Minibinder design against bacterial 2-dehydropantoate 2-reductase

Target sequence: MINPLTAIWNCPNGELRHHPQEIMQICEEVAAVIEREGHHTSAEDLRDYVMQVIDATAENISSMLQDIRALRHTEIDYINGFLLRRARAHGITVPENTRLFEMVKRKESEYERIGTGLPRPW

Starting binder sequence: MSLREQIAEMRRRGPRSDADVYAYTKLRLQLSAEYSAEGRRILEAAGDDESLLFLVFVVYGPNEPPR

This is the structural model for those sequences.
Amino acid sequence: MINPLTAIWNCPNGELRHHPQEIMQICEEVAAVIEREGHHTSAEDLRDYVMQVIDATAENISSMLQDIRALRHTEIDYINGFLLRRARAHGITVPENTRLFEMVKRKESEYERIGTGLPRPW
Amino acid sequence: MSLREQIAEMRRRGPRSDADVYAYTKLRLQLSAEYSAEGRRILEAAGDDESLLFLVFVVYGPNEPPR
């Protein structure tokens, strides 16, 4: 859930602790989709879990940020991209998750352009 | 082809259907299960329930084992 934020902000997991409103908004959207998929969860439970992970891994660089830095394809299509498809299927809007998806896709595209489109002396 | 190689190829191609997402999620949980008892418990709890696989994958954003 939170890896896109670290990839966008280029920060360790612990920095997310300072953005509780953003995390809560993400969790509200995810919980709404999961509930329509037939599972009971609350945005508050998701937020509490996410905060525990942030605190336990505060010094870590997320796998998604590592992928971005290494010019690798991320999992974003399989996580957030699928969430967006499921939300659409249920008629639920997920604006914050949509924004995060698009921003990470843009970062992936930037790294591909740098790696393939720029002339290099050698 | 190794799990890591299959996962990398799927990331490059992207999903073409919901089935691709479920297959990807299962491979990623299988990889996590090779590296940790937590990953094994998650994979076993999810079983073949596609909705539960998605929930587990989204919530836990499974830790990718070190390369």

All structures were generated by a model, and the effects on binding were predicted from them rather than measured.

Round 1 made the change Y60L in binder helix 4, where the tyrosine rested against target Y49. Introduced into the binder, Y60L left the predicted affinity about the same, and the starting design remained the parent, the best design so far. The leucine also rested on Y49, suggesting that this contact did not need an aromatic ring.

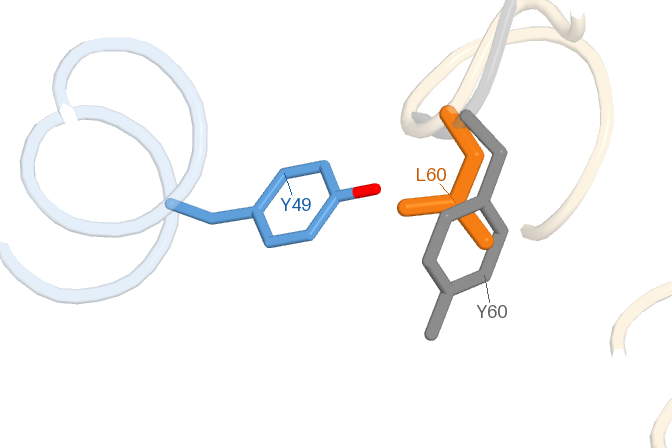
Y60L beside target Y49, with the old side chain in gray, the new one in orange and the target in blue. Only one of the repeated predictions is pictured each time, with dashes for its possible hydrogen bonds; the text counts only contacts that most of the models share.

Round 2 tried S17F at a binder loop position with no consistent target contact. The variant's predicted affinity was lower than the parent's, and it was dropped. The phenylalanine only grazed target R85, while binder R28 settled against target E75. A large hydrophobic group may have been left with little to bury it.

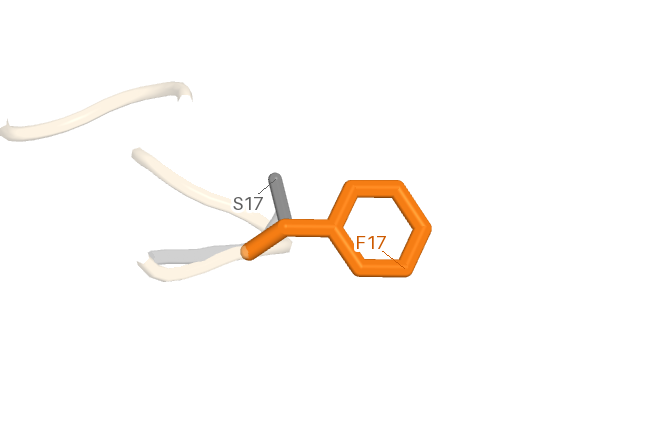
S17F, with no target residue near enough to be drawn.

The change in round 3 was V59A in helix 4, where the valine lay against target L46 and Y49. The modelled hold on the target became much tighter, and this variant became the parent. The alanine only brushed target M1, I34, L46 and Y49. Binder Y60 gained contact with target L46, binder L55 traded target H39 for E37, and binder D18 lost its salt bridge to target R86. Removing a branched side chain probably let the helix sit more comfortably against the target, and alanine also favors helical structure.

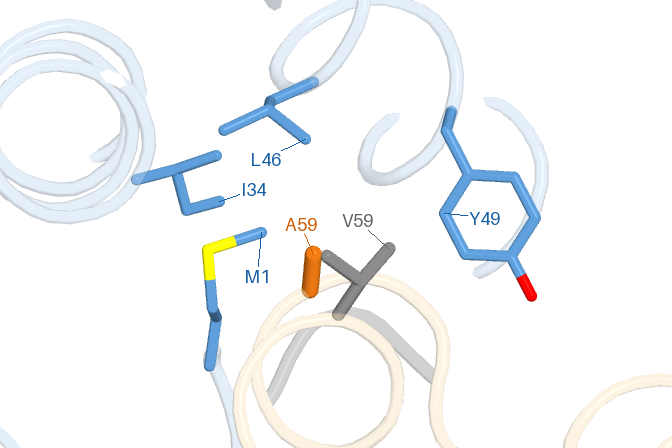
V59A with target M1, I34, L46 and Y49.

Round 4 tested D49E, lengthening a binder loop residue that had no steady partner on the target. Predicted binding worsened, and the parent was kept. The glutamate made only glancing contact with target H39, which does not explain the loss.

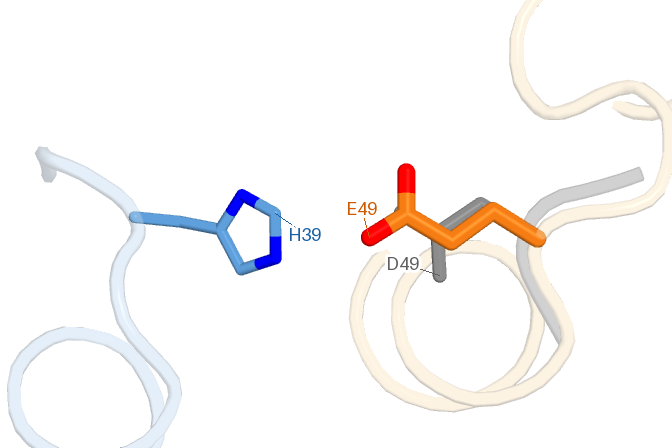
D49E near target H39.

Round 5 made D20L in helix 2, where the aspartate lightly touched target Y78. The change gave a severely compromised predicted affinity and was not kept. Leucine touched Y78 just as lightly, but the binder shifted on the target. Binder M10 stopped packing against target Y78, and binder R11 against target H73 and T74. These losses apparently outweighed a restored salt bridge from binder D18 to target R86 and a backbone hydrogen bond from binder V58 to target M1.

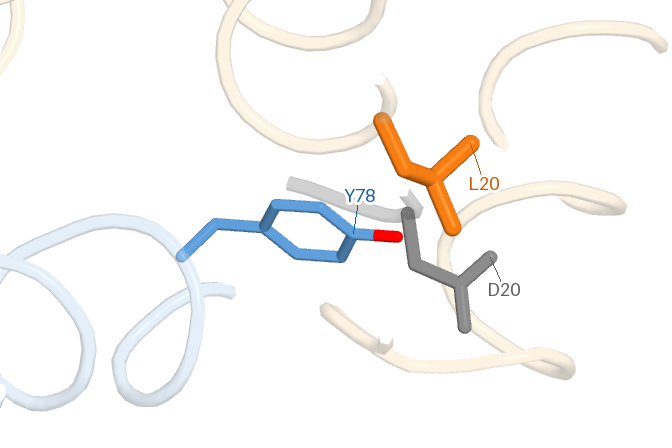
D20L beside target Y78.

Round 6 tried F57N in helix 4, replacing a ring that leaned on target I79. Computed affinity was far higher than the parent's, so F57N was carried forward with V59A. The asparagine hydrogen-bonded to the backbone of target Y78 and lay against target F82. Binder F54 gained target I34 and E37 while leaving L83, and binder D18 regained its salt bridge to target R86. Binder L52 and L55 let go of target H39 and E37, respectively. The gain could have come from the new hydrogen bond or from the room that let helix 4 repack.

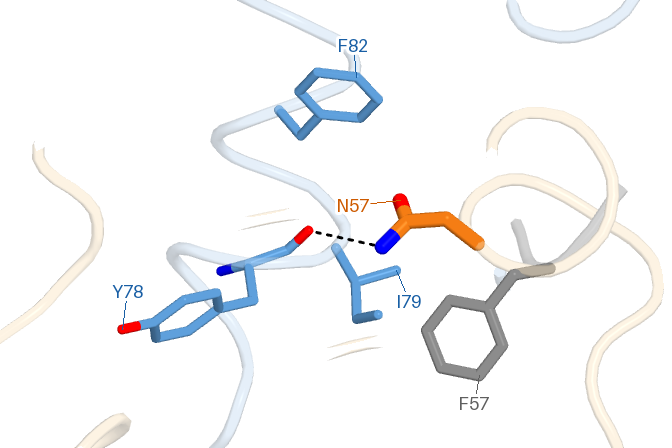
F57N with target Y78, I79 and F82.

The change in round 7 was E64Q in the binder's tail, where the glutamate touched target S63 and sat near the like charges of target D67 and E75. The predicted hold became much looser, and the change was discarded. The glutamine only skimmed target N3, and binder R67 came away from target R72. Removing the charge might have eased repulsion, but it seems instead to have dislodged the tail.

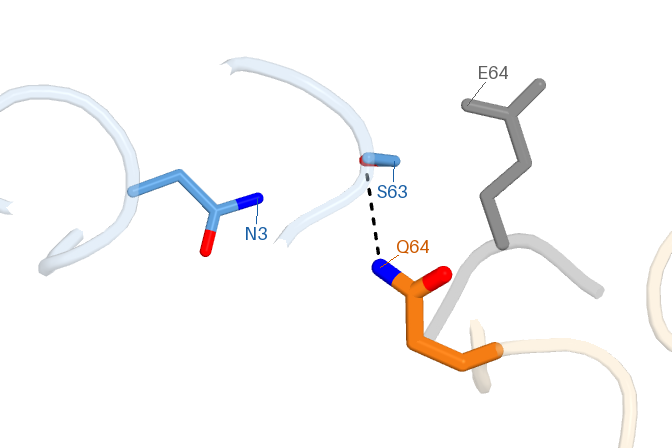
E64Q with target N3 and S63.

Round 8 tested D18E in helix 2, where the aspartate touched target F82 and formed salt bridges with target R85 and R86. Predicted binding held steady, and the parent stayed. The glutamate kept those interactions and added packing against target R85 and W122. Binder P15 also reached W122, and binder N57 moved from target F82 to I79. Either acid appeared able to serve the two arginines, and the extra contacts brought no clear benefit.

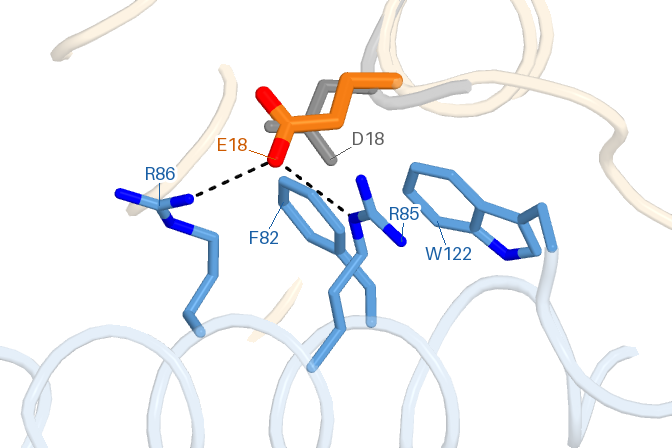
D18E with target F82, R85, R86 and W122.

Round 9 made F54Y in helix 4, adding a hydroxyl to a ring nestled among target I34, E37, H39, F82 and R86. In the binder, this gave a heavily compromised modelled affinity, and F54 was retained. The tyrosine hydrogen-bonded to E37 but no longer packed against R86, and binder N57 and R67 lost target F82 and R72, respectively. The site may be too snug to take a hydroxyl without disturbing other contacts.

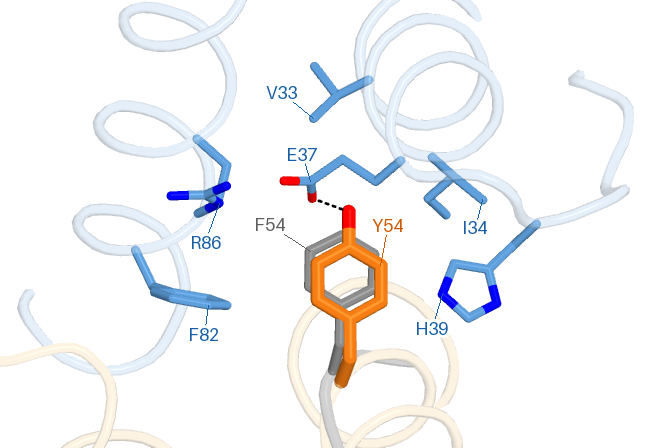
F54Y among target V33, I34, E37, H39, F82 and R86.

Round 10 tried L55I in helix 4, where the parent's leucine sat against target I34 and H39. Predicted affinity was far lower than the parent's, and the variant was set aside. Isoleucine kept H39 but lost I34, while binder N57 left target F82 and binder P15 gained target W122. Branching closer to the backbone probably gave a shape that could not span both of leucine's partners.

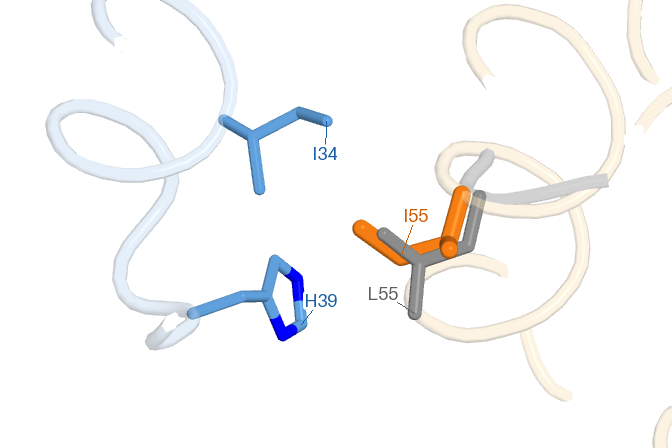
L55I with target I34 and H39.

The change in round 11 was Y22V in helix 2, where the tyrosine packed against target F82. The computed hold was much looser, so the parent stood. Valine made no lasting target contact, and binder N57 also lost F82, although binder S51 gained a backbone hydrogen bond to target H39. Valine was probably too short to replace the aromatic contact.

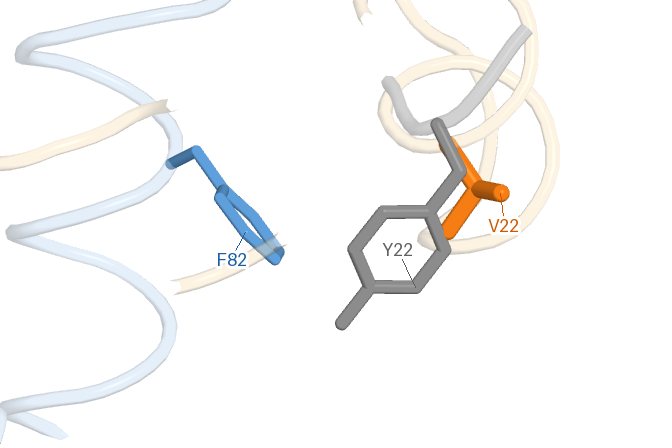
Y22V near target F82.

Round 12 tested F54K, replacing the binder ring that contacted target I34, E37, H39, F82 and R86 with a flexible, positively charged chain. Predicted binding worsened sharply, and the change was rejected. Lysine kept only F82 and formed no salt bridge with E37. The binder shifted, its Y22 and N57 both left target F82, and N57 lost its hydrogen bond to target Y78. Together with F54Y, this suggested that an unsubstituted hydrophobic ring anchored the helix here.

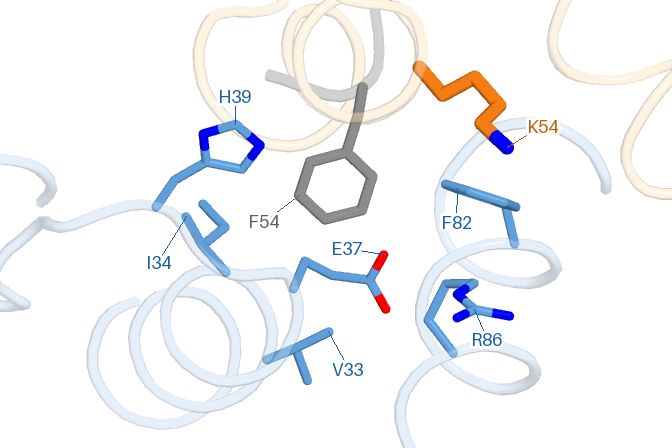
F54K among target V33, I34, E37, H39, F82 and R86.

Round 13 made L55K, putting a charge where binder leucine met target I34 and H39. This left the predicted affinity badly compromised, and it was not carried forward. Lysine only brushed target H39 and H40, and binder N57 lost target F82. The likely cost was the loss of leucine's close nonpolar packing.

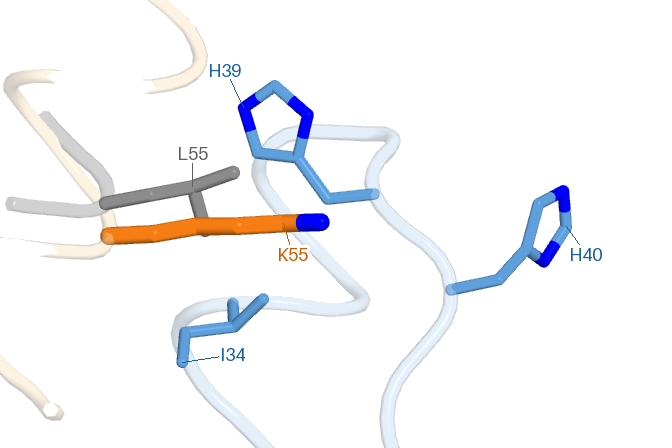
L55K with target I34, H39 and H40.

Round 14 tried G14I in the loop after binder helix 1, where the glycine backbone hydrogen-bonded to target Y78. Modelled affinity was far lower than the parent's, and glycine stayed. Isoleucine just grazed target D77 and Y78, the backbone of binder R13 took over the bond to Y78, and binder R67 lost target R72. Glycine permits backbone angles that a branched residue resists, so the loop may have been strained.

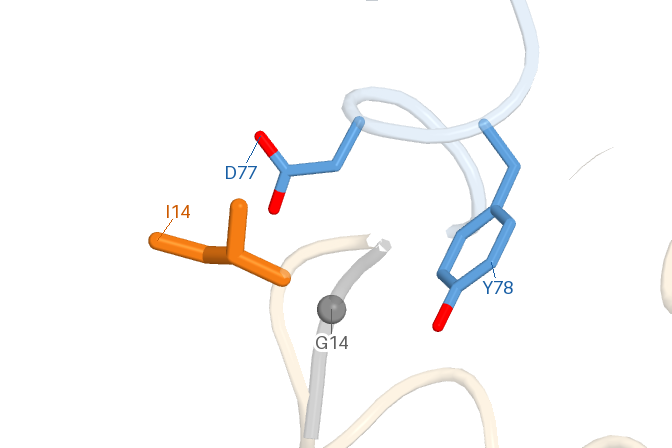
G14I with target D77 and Y78.

The change in round 15 was N57A, removing the binder amide that bonded to the backbone of target Y78 and touched target F82. The predicted hold was neither tighter nor looser, and the parent kept N57. Alanine still touched F82, and binder V21 gained contact with target Y78 as binder G14 lost its hydrogen bond there. Since the asparagine's bond proved dispensable, the gain in round 6 probably came mostly from removing the bulky ring.

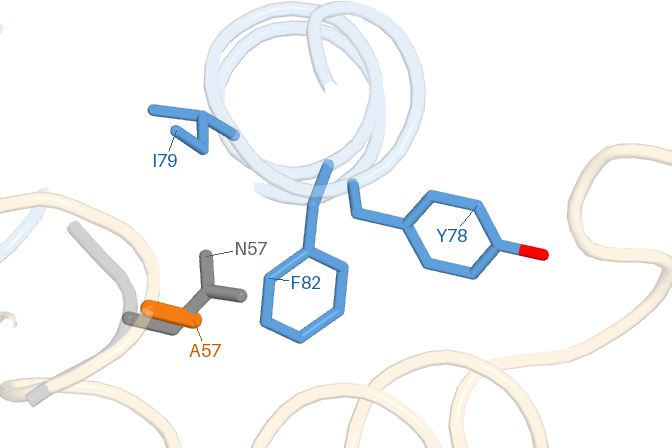
N57A with target Y78, I79 and F82.

Round 16 tested N57R, placing a long basic side chain at the same binder site beside target Y78 and F82. Computed binding worsened greatly, and the change was dropped. Arginine packed against both residues and formed a salt bridge with target E75. However, Y78 lost its packing with binder M10 and its bond to binder G14, and binder R67 left target R72. Like phenylalanine, arginine seemed too large for this space.

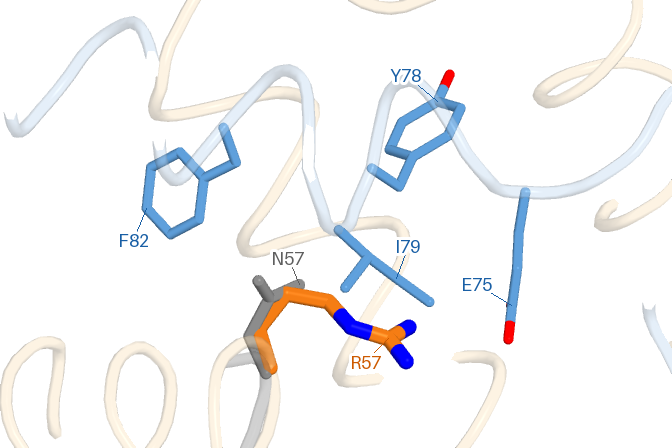
N57R with target E75, Y78, I79 and F82.

Round 17 made L55Y, swapping the binder leucine on target I34 and H39 for an aromatic residue. It gave a strongly compromised predicted affinity, and the parent was unchanged. Tyrosine kept both partners, and binder S51 gained a backbone hydrogen bond to H39. Farther away, binder D18 lost its salt bridge to target R86 and binder Y60 lost target L46, so fitting the larger ring may have unsettled the rest of the interface.

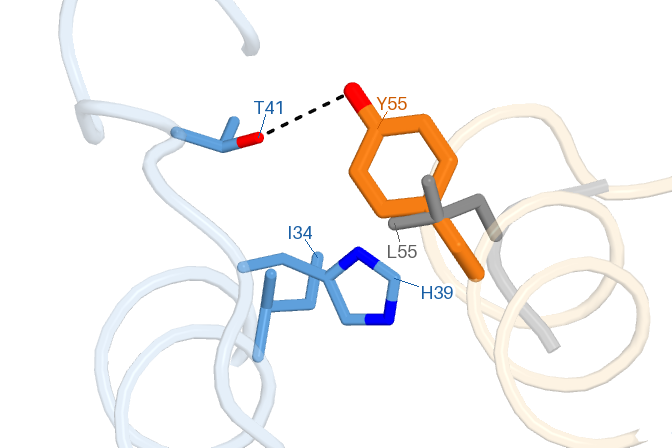
L55Y with target I34, H39 and T41.

Round 18 tried D20I at the binder aspartate that skimmed target Y78. The variant's predicted affinity was far lower than the parent's, and it was discarded. Isoleucine and binder V21 both packed against Y78, but the binder shifted, and its M10, R11 and R12 lost packing with target Y78, T74 and H73, respectively. Both hydrophobic replacements of D20 thus cost helix 1 contacts, suggesting that the aspartate helped position that helix indirectly.

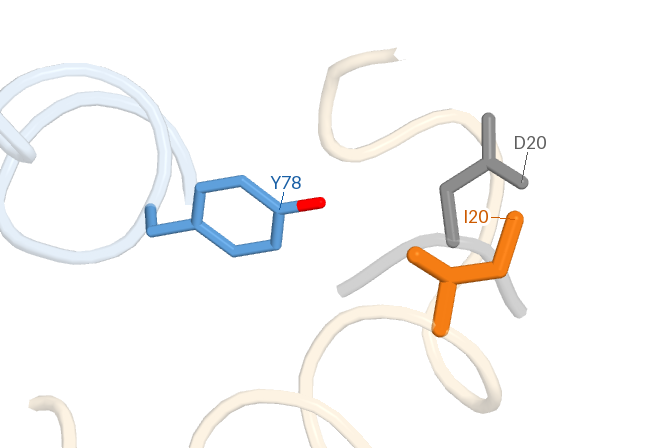
D20I beside target Y78.

The change in round 19 was L55T, a small polar replacement for the binder leucine spanning target I34 and H39. The modelled hold was much looser, and leucine was retained. Threonine kept only I34, while binder N57 and R67 lost target F82 and R72, respectively. With the other changes at this position, that pointed to a need for leucine's particular size and shape.

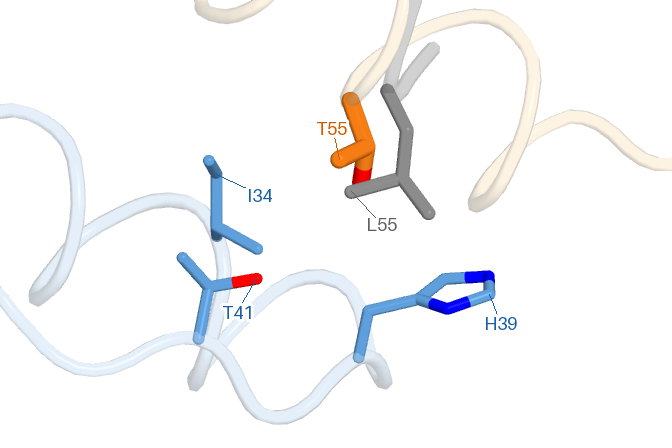
L55T with target I34, H39 and T41.

The best design overall was the round 6 variant, carrying V59A and F57N. It was predicted to bind far better than the starting design, and its interface was modelled with confidence.

Final binder sequence: MSLREQIAEMRRRGPRSDADVYAYTKLRLQLSAEYSAEGRRILEAAGDDESLLFLVNVAYGPNEPPR

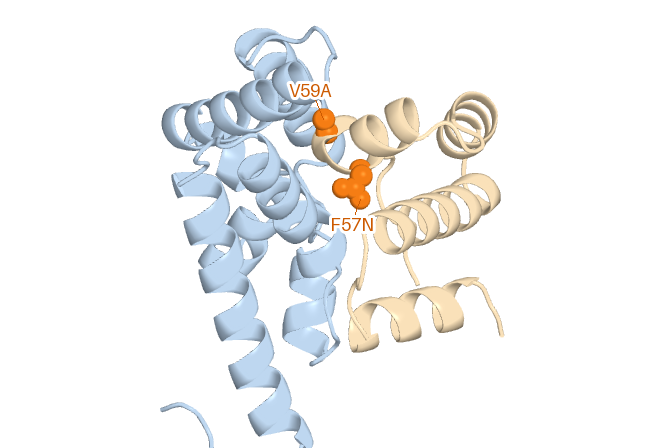
The whole final complex, with the target in pale blue, the binder in pale orange and the changed side chains, N57 and A59, as orange spheres.

The predictions favored a binder that covered target I34, H39 and F82 with closely fitted nonpolar groups: phenylalanine at binder position 54, leucine at 55 and the tyrosine ring at 22, alongside the untested V58. Beside these, they favored small side chains, with asparagine or alanine at 57 and alanine at 59. Position 60 accepted tyrosine or leucine against target Y49, though this was tested only in the starting design.

On the polar side, either acid at binder position 18 paired with target R85 and R86. Binder R11, Y24 and R28 engaged target E75, and binder M10 engaged target Y78, but none of these was varied. The predictions also favored keeping binder G14, D20 and E64 and, less strongly, S17 and D49, however modest their contacts looked. They argued against bulk at 57 or 59, hydrophobic residues at 17 or 20, and any tested replacement at 54 or 55. A new hydrogen bond or salt bridge did not make up for a side chain that disturbed the surrounding fit.